Interviewer: The binder covers a helix, neighbouring loops and a patch of strand on an archaeal YbhB/YbcL family Raf kinase inhibitor-like protein.

The target is: MELIVSLDFDYYPDRHTCKGRDISPKVRIEGLQRRFMALMLEDHDAPERPFVHWVIWNVPARAVIPEGVSKTERPSELDGAVQGSTTGGNIGYEGPCPPRGRTHRYDLKVYGYDEPLDLGPGATREELLALLEGQSTQYGVAAADYGR

The starting 68-residue minibinder is: HRRPELRPEFVEAHRELVAEFRALIAKPGPSEDDRRKIARKASVAVTFLKRGGRLDEAERIKREYAAS

The predicted pose of the binder on its target:
């Protein structure tokens, strides 16, 4: 069964981007039947490879992730959750910041799974995805655009 | 209850991970941060390979890590 992933917008408000407070958005998840989820925010319009804006895993199952998740390795507001490295080398959410005059599409991908990942903070999108292999997963995606 | 449409993404992630691991171990004078990345990538790659029954490849990664 697929997850239904929702944002309150289809175009990023400035507060969630480099033009504003750069805080993570509220995320709604429906249909999750697994114990945990992982989220990753990706820009596939980047020239060389997807620019990864957010990697977080072992988030206990819940319908809503509040906006403004702390930019720490283990955000306490999401008990047990661990955050990885963005393409820019930062821990936690790093908001959309496309080149001026360009509008990019950002995919927020969510995976539901039952076995917590043994993966320490600072891990990359690729390390996370490789560890999901062999687990029974659910998947959903929400997309939104941003341009400056 | 695997998602077959997701398996190519997971396999591609593994390939990228191994390429990054090999690039890091080839780097002269690795920092402490580089060493942590190398160890993590080796561990994840070995886990992936063992789960897929690719034991010879997992052993090769272990040898490359030990030599780094």
């Amino acid at each position: 069964m697929e997850l239904i992933v929702s944002l309150d917008f289809d175009y990023y408000p400035d507060r969630h981007t480099c033009k504003g407070r750069d805080i993570s958005p509220k995320v709604r998840i429906e249909g999750l039947q697994r114990r945990f989820m992982a989220l990753m925010l990706e820009d596939h319009d980047a020239p060389e490879r997807p620019f990864v804006h957010w990697v977080i895993w072992n988030v206990p199952a819940r319908a809503v992730i509040p906006e403004g998740v702390s930019k720490t390795e283990r955000p306490s507001e999401l008990d047990g959750a661990v955050q990885g490295s963005t393409t820019g080398g930062n821990i936690g959410y790093e908001g959309p910041c496309p080149p001026r005059g360009r509008t990019h599409r950002y995919d927020l991908k969510v995976y539901g799974y039952d076995e917590p990942l043994d993966l320490g903070p600072g891990a990359t999108r690729e390390e996370l995805l490789a560890l999901l292999e062999g687990q029974s997963t659910q998947y959903g995606v929400a997309a939104a655009d941003y341009g400056r | 209850h695997r998602r077959p449409e997701l398996r190519p993404e997971f396999v591609e992630a593994h390939r990228e991970l191994v390429a990054e691991f090999r690039a890091l171990i080839a780097k002269p004078g690795p920092s402490e941060d580089d060493r942590r990345k190398i160890a993590r990538k080796a561990s994840v790659a070995v886990t992936f390979l063992k789960r897929g029954g690719r034991l010879d490849e997992a052993e090769r990664i272990k040898r490359e890590y030990a030599a780094s």

What is that surface like?

Designer: It mixes leucines and tyrosines with charged groups, including the target's acidic E126, E127 and E133. Two binder helices lie across it. All structures and binding changes here are computed, not measured.

Interviewer: With A13->E + L17->I, does the binder hold on any differently?

Designer: Yes, its predicted hold is far weaker. In the starting design's first helix, A13 sits against target E126 and L129, and L17 against target E127. The variant has no reliable placement. Glutamate may be too large and acidic there, but either mutation could be responsible.

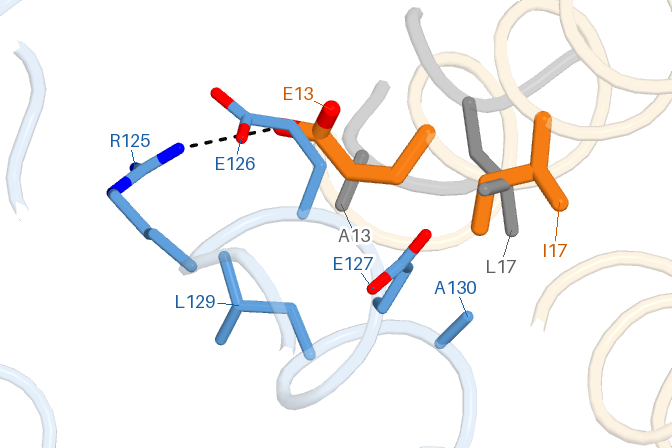
A13->E + L17->I near target E126, E127 and L129, with old side chains gray, new ones orange and target residues blue. Dashes in these pictures mark polar contacts in a single prediction; the description keeps to bonds found in a majority of the models.

Interviewer: What is the expected effect of E9->H + F10->L?

Designer: Much weaker predicted binding, with no dependable pose. Binder E9 forms salt bridges with target K109 and R125 and hydrogen-bonds to Y111, while binder F10 nestles among target Y111, L129, L132 and E133. The pair gives up both a complementary charge and a broad ring.

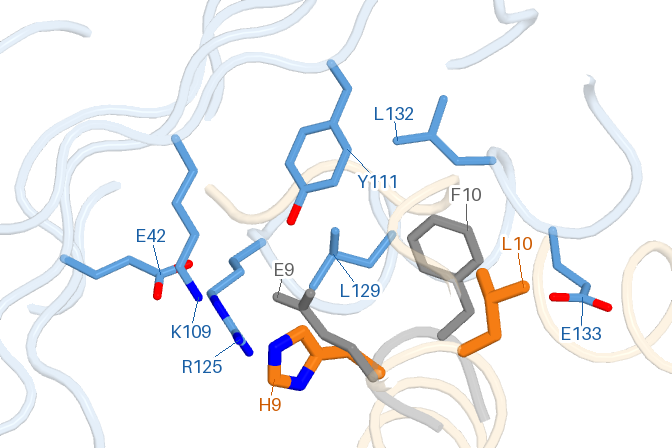
E9->H + F10->L laid onto the earlier pose, near target K109, Y111, R125 and L129.

Interviewer: If I introduce A13->G, does binding go down?

Designer: Yes, it drops sharply in the prediction, leaving the placement uncertain. Glycine removes the methyl group touching target E126 and L129, and may also loosen the binder's helix.

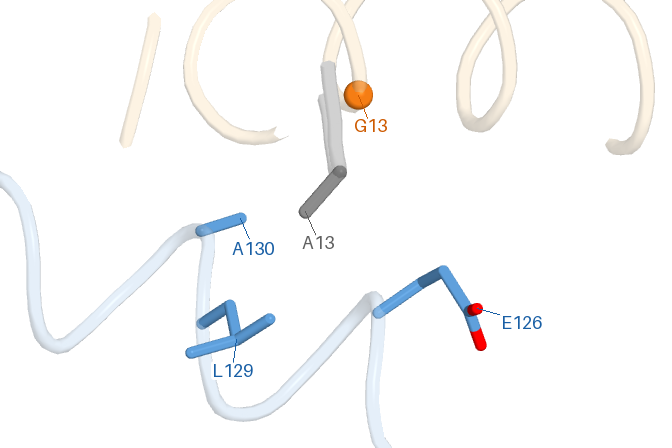
A13->G beside target E126, L129 and A130.

Interviewer: Does R7->L + E16->D change the hold?

Designer: Yes, the modelled hold is far poorer, without a clear pose. Leucine cannot keep binder R7's salt bridge to target E133, and aspartate shortens the side chain meeting target E126 while staying negative. Their effects can't be separated.

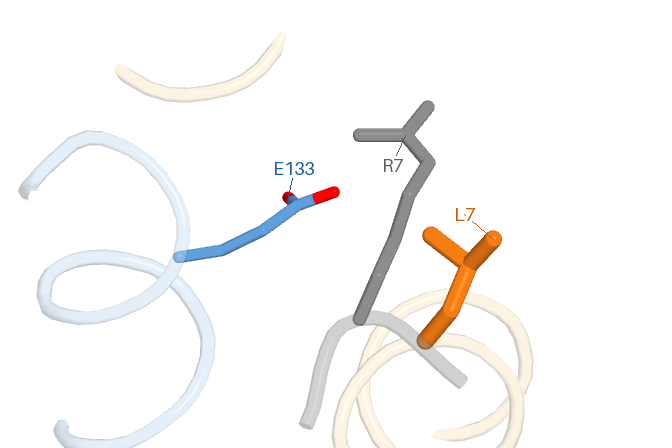
R7->L beside target E133.

Interviewer: What should I expect from E16->I?

Designer: Greatly enhanced predicted binding, making this the current lead. Position 16 still rests against target E126, and binder R2 gains contact with target G134. The likely benefit is keeping the packing while removing a negative charge beside another.

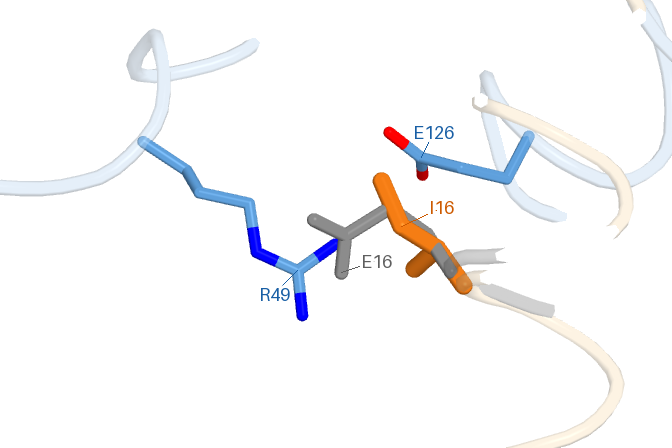
E16->I with target R49 and E126.

Interviewer: If I add L17->Y + R51->L to that lead, does binding fall?

Designer: Yes, it is predicted to fall steeply, and no pose is convincing. Binder L17 only grazes target E126, E127 and A130, yet tyrosine might crowd them. In the second helix, R51 hydrogen-bonds to the target backbone at L131 and E133, which a leucine side chain cannot do.

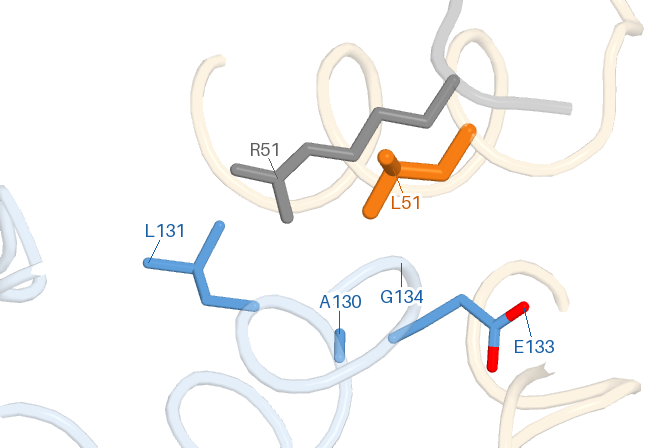
R51->L laid onto the earlier pose, near target L131 and E133.

Interviewer: Does R2->I + F10->N alter the grip?

Designer: Yes, the computed grip is much weaker. Binder position 2 leaves target G134. N10 hydrogen-bonds to target E133 but lacks the ring's contacts with Y111, L129 and L132. Binder L6 also loses target Y111 and Y139, and binder H1 its hydrogen bond to target S136. One polar contact probably cannot replace so much packing.

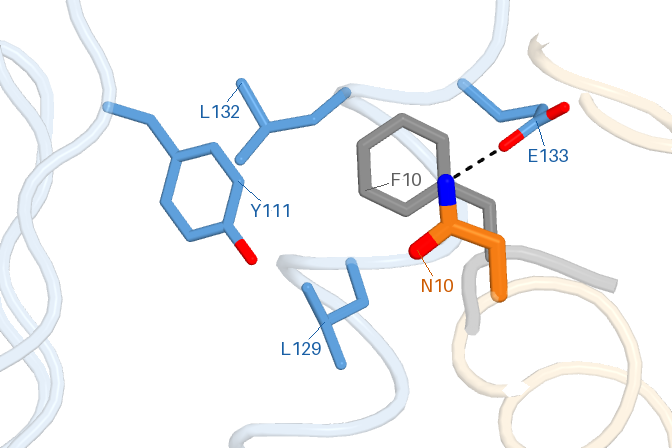
F10->N among target Y111, L129, L132 and E133.

Interviewer: What is the expected effect of F10->V + E20->Y?

Designer: Binding is expected to diminish greatly, with no settled placement. Tyrosine removes binder E20's like charge near target E126 but adds bulk, while valine may be too short to fill the space F10 occupies.

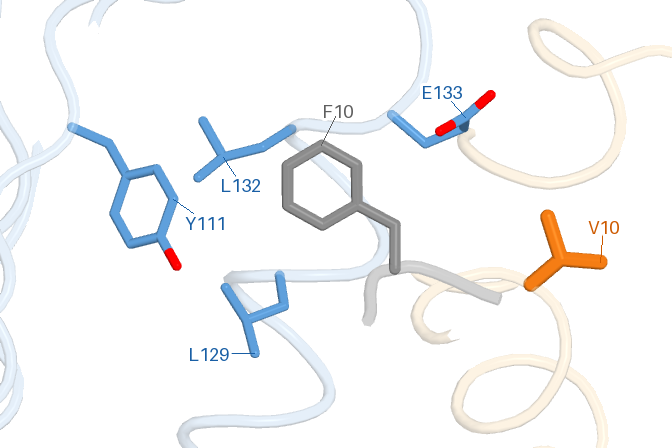
F10->V laid onto the earlier pose, near target Y111, L129 and L132.

Interviewer: Does binding go down with F10->R + R40->T?

Designer: Yes, predicted binding plunges and the pose is uncertain. R40, in the binder's second helix, lies along target L119 and A123, hydrogen-bonds to the G122 backbone and pairs with E127. Threonine lacks that reach and charge, while arginine at 10 brings charge to a largely hydrophobic patch.

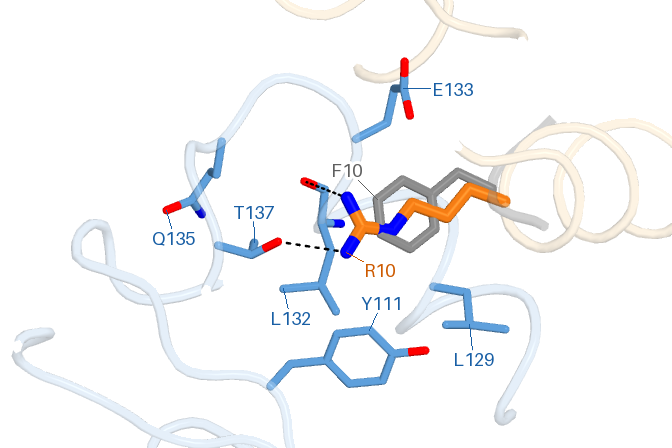
F10->R near target Y111, L129, L132 and E133.

Interviewer: Would F10->M + R40->A hold any differently?

Designer: Yes, far more weakly as modelled, with no trustworthy pose. Methionine is hydrophobic but lacks F10's flat ring, and alanine cannot form R40's salt bridge to target E127. Either loss could matter.

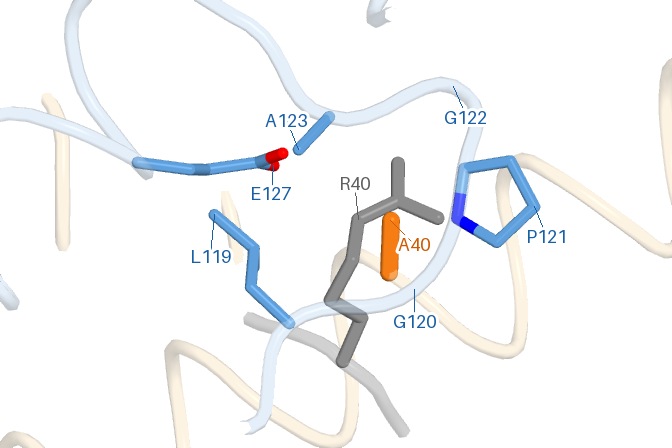
R40->A beside target L119, G122, A123 and E127.

Interviewer: What is R3->P expected to do?

Designer: It has essentially no predicted effect, so the current lead stays. The binder's opening loop loses its salt bridge to target E2 and its contacts with target S136 and G134. Those contacts appear dispensable here.

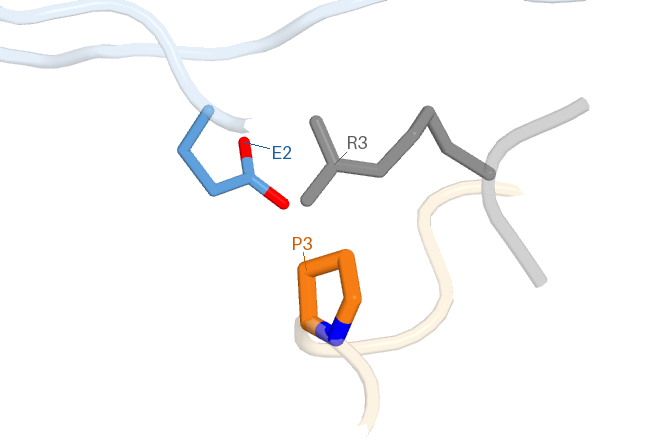
R3->P near target E2, with the old binder laid onto the new pose.

Interviewer: If I introduce K41->R, does binding drop?

Designer: Yes, it is predicted to drop. Arginine keeps this second-helix position's salt bridge to target E127 and adds packing and a hydrogen bond there, so the contacts don't explain the decline.

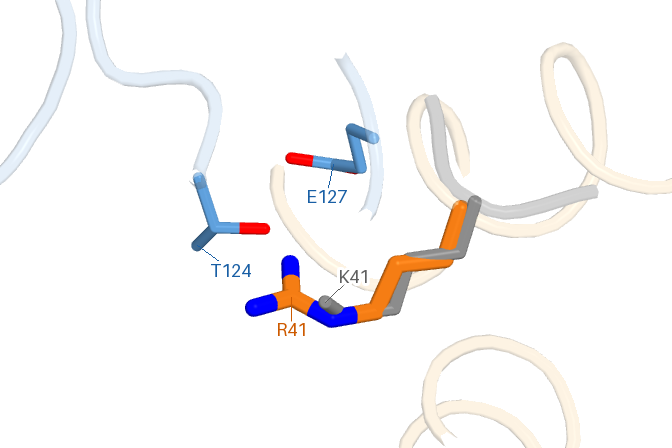
K41->R beside target T124 and E127.

Interviewer: Does L17->Y + R36->W change the hold?

Designer: Yes, the predicted hold is much worse and the placement unreliable. Binder R36 has no consistent target contact, and L17 only brushes the target helix. Both designs with Y17 fare poorly, which suggests crowding, though neither isolates it.

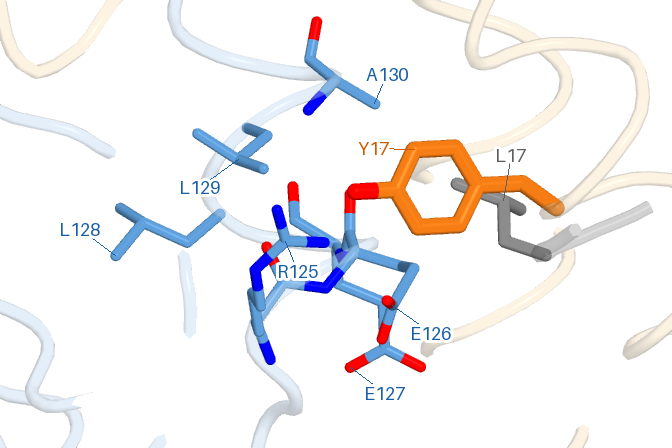
L17->Y laid onto the earlier pose, near target E126, E127 and A130.

Interviewer: What should I expect from K41->L?

Designer: Greatly diminished predicted binding. Leucine touches target E127 but loses the salt bridge. Binder F10 loses target Y111, and target G134 meets binder R51 instead of R2. Positive charge at 41 seems valuable, although the arginine result suggests charge alone isn't enough.

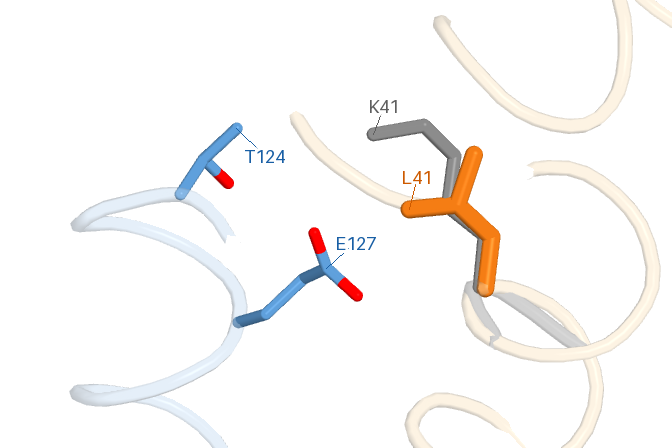
K41->L beside target T124 and E127.

Interviewer: Does binding go down with A13->Y?

Designer: Yes, computed binding falls heavily, with no clear pose. The gap against target E126 and L129 is probably too tight for a ring. Since glycine also fares poorly, alanine seems to match the available space.

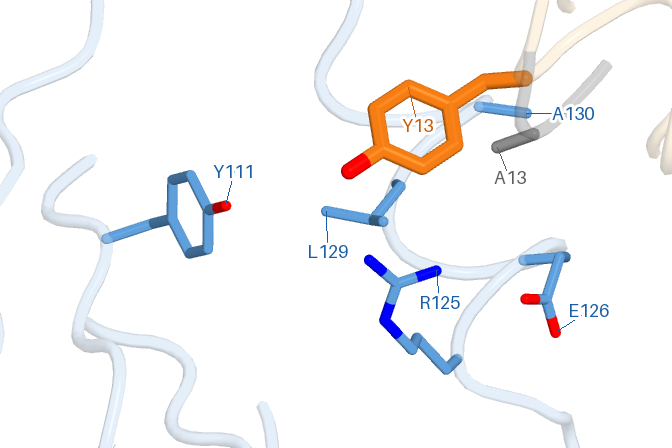
A13->Y laid onto the earlier pose, near target E126, L129 and A130.

Interviewer: With R2->T + R3->S, does the binder hold differently?

Designer: Yes, it is predicted to hold better, and becomes the current lead, retaining I16. Binder position 2 trades packing against target G134 for a light touch on Q135, and position 3 loses its salt bridge to target E2. These contacts don't account for the gain.

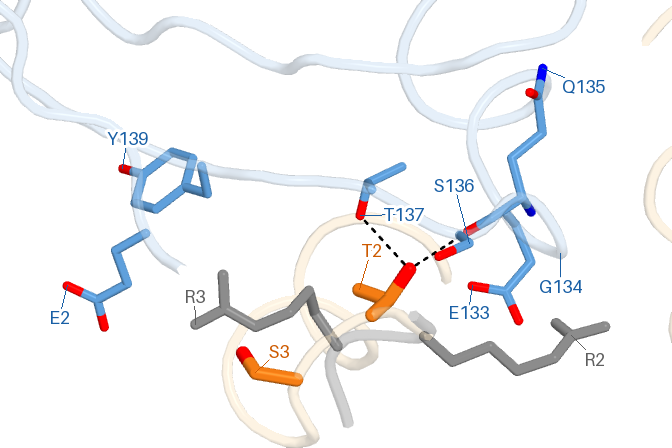
R2->T + R3->S near target E2, G134 and Q135.

Interviewer: What is the expected effect of adding S3->P + G52->V?

Designer: Binding is expected to improve, so both join the current lead. Neither old residue had a lasting target contact. Now P3 rests on target T137 and V52 on target E133. Binder T2 gains a backbone-to-backbone hydrogen bond with target Q135, and binder L6 reaches target T137. Proline may steady the loop while valine extends the second helix's packing, but neither is isolated in this background.

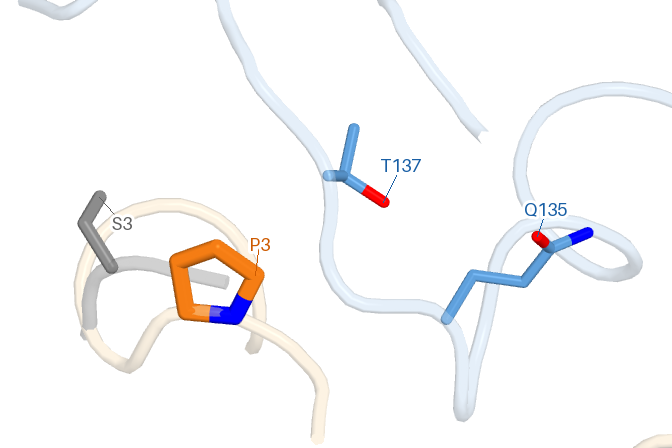
S3->P beside target Q135 and T137.

Interviewer: If I introduce A13->Y + R51->H, does binding go down?

Designer: Yes, very markedly in the prediction, leaving no reliable pose. Tyrosine at 13 is already damaging alone, probably by crowding target E126 and L129. Histidine may also be too short for R51's hydrogen bonds to the target backbone.

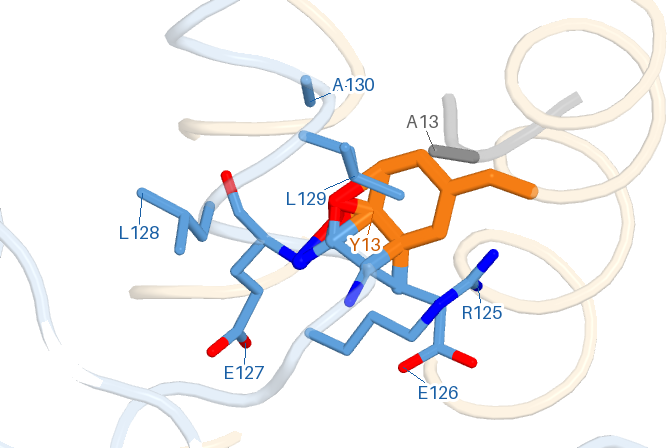
A13->Y near target E126, L129 and A130.

Interviewer: Which design ranks highest overall?

Designer: The one carrying R2->T + R3->P + E16->I + G52->V relative to the start. Its predicted binding is far better, with a confidently modelled interface.

Its sequence is: HTPPELRPEFVEAHRILVAEFRALIAKPGPSEDDRRKIARKASVAVTFLKRVGRLDEAERIKREYAAS

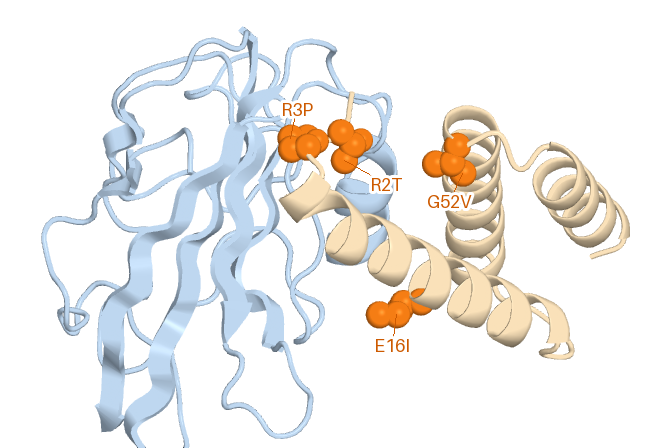
The whole final complex, with the target pale blue, the binder pale orange and side chains that differ from the start as orange spheres.

Interviewer: What does this target want from a binder?

Designer: On the first helix, the predictions favor alanine at 13 and hydrophobic isoleucine at 16, beside target E126. They also favor keeping acidic E9 by target K109 and R125, and aromatic F10 against target Y111, L129 and L132, though that evidence comes from paired mutations.

On the second helix, they favor lysine at 41 facing target E127. Less directly, they support long arginines at 40, for that same glutamate, and at 51, for the target backbone. At the edges, they favor compact T2, P3 and V52 together.

They argue against glycine or bulk at 13, and against leucine or even arginine at 41. Replacing F10 or putting tyrosine at 17 also looks risky, since every design doing so is predicted to bind far worse.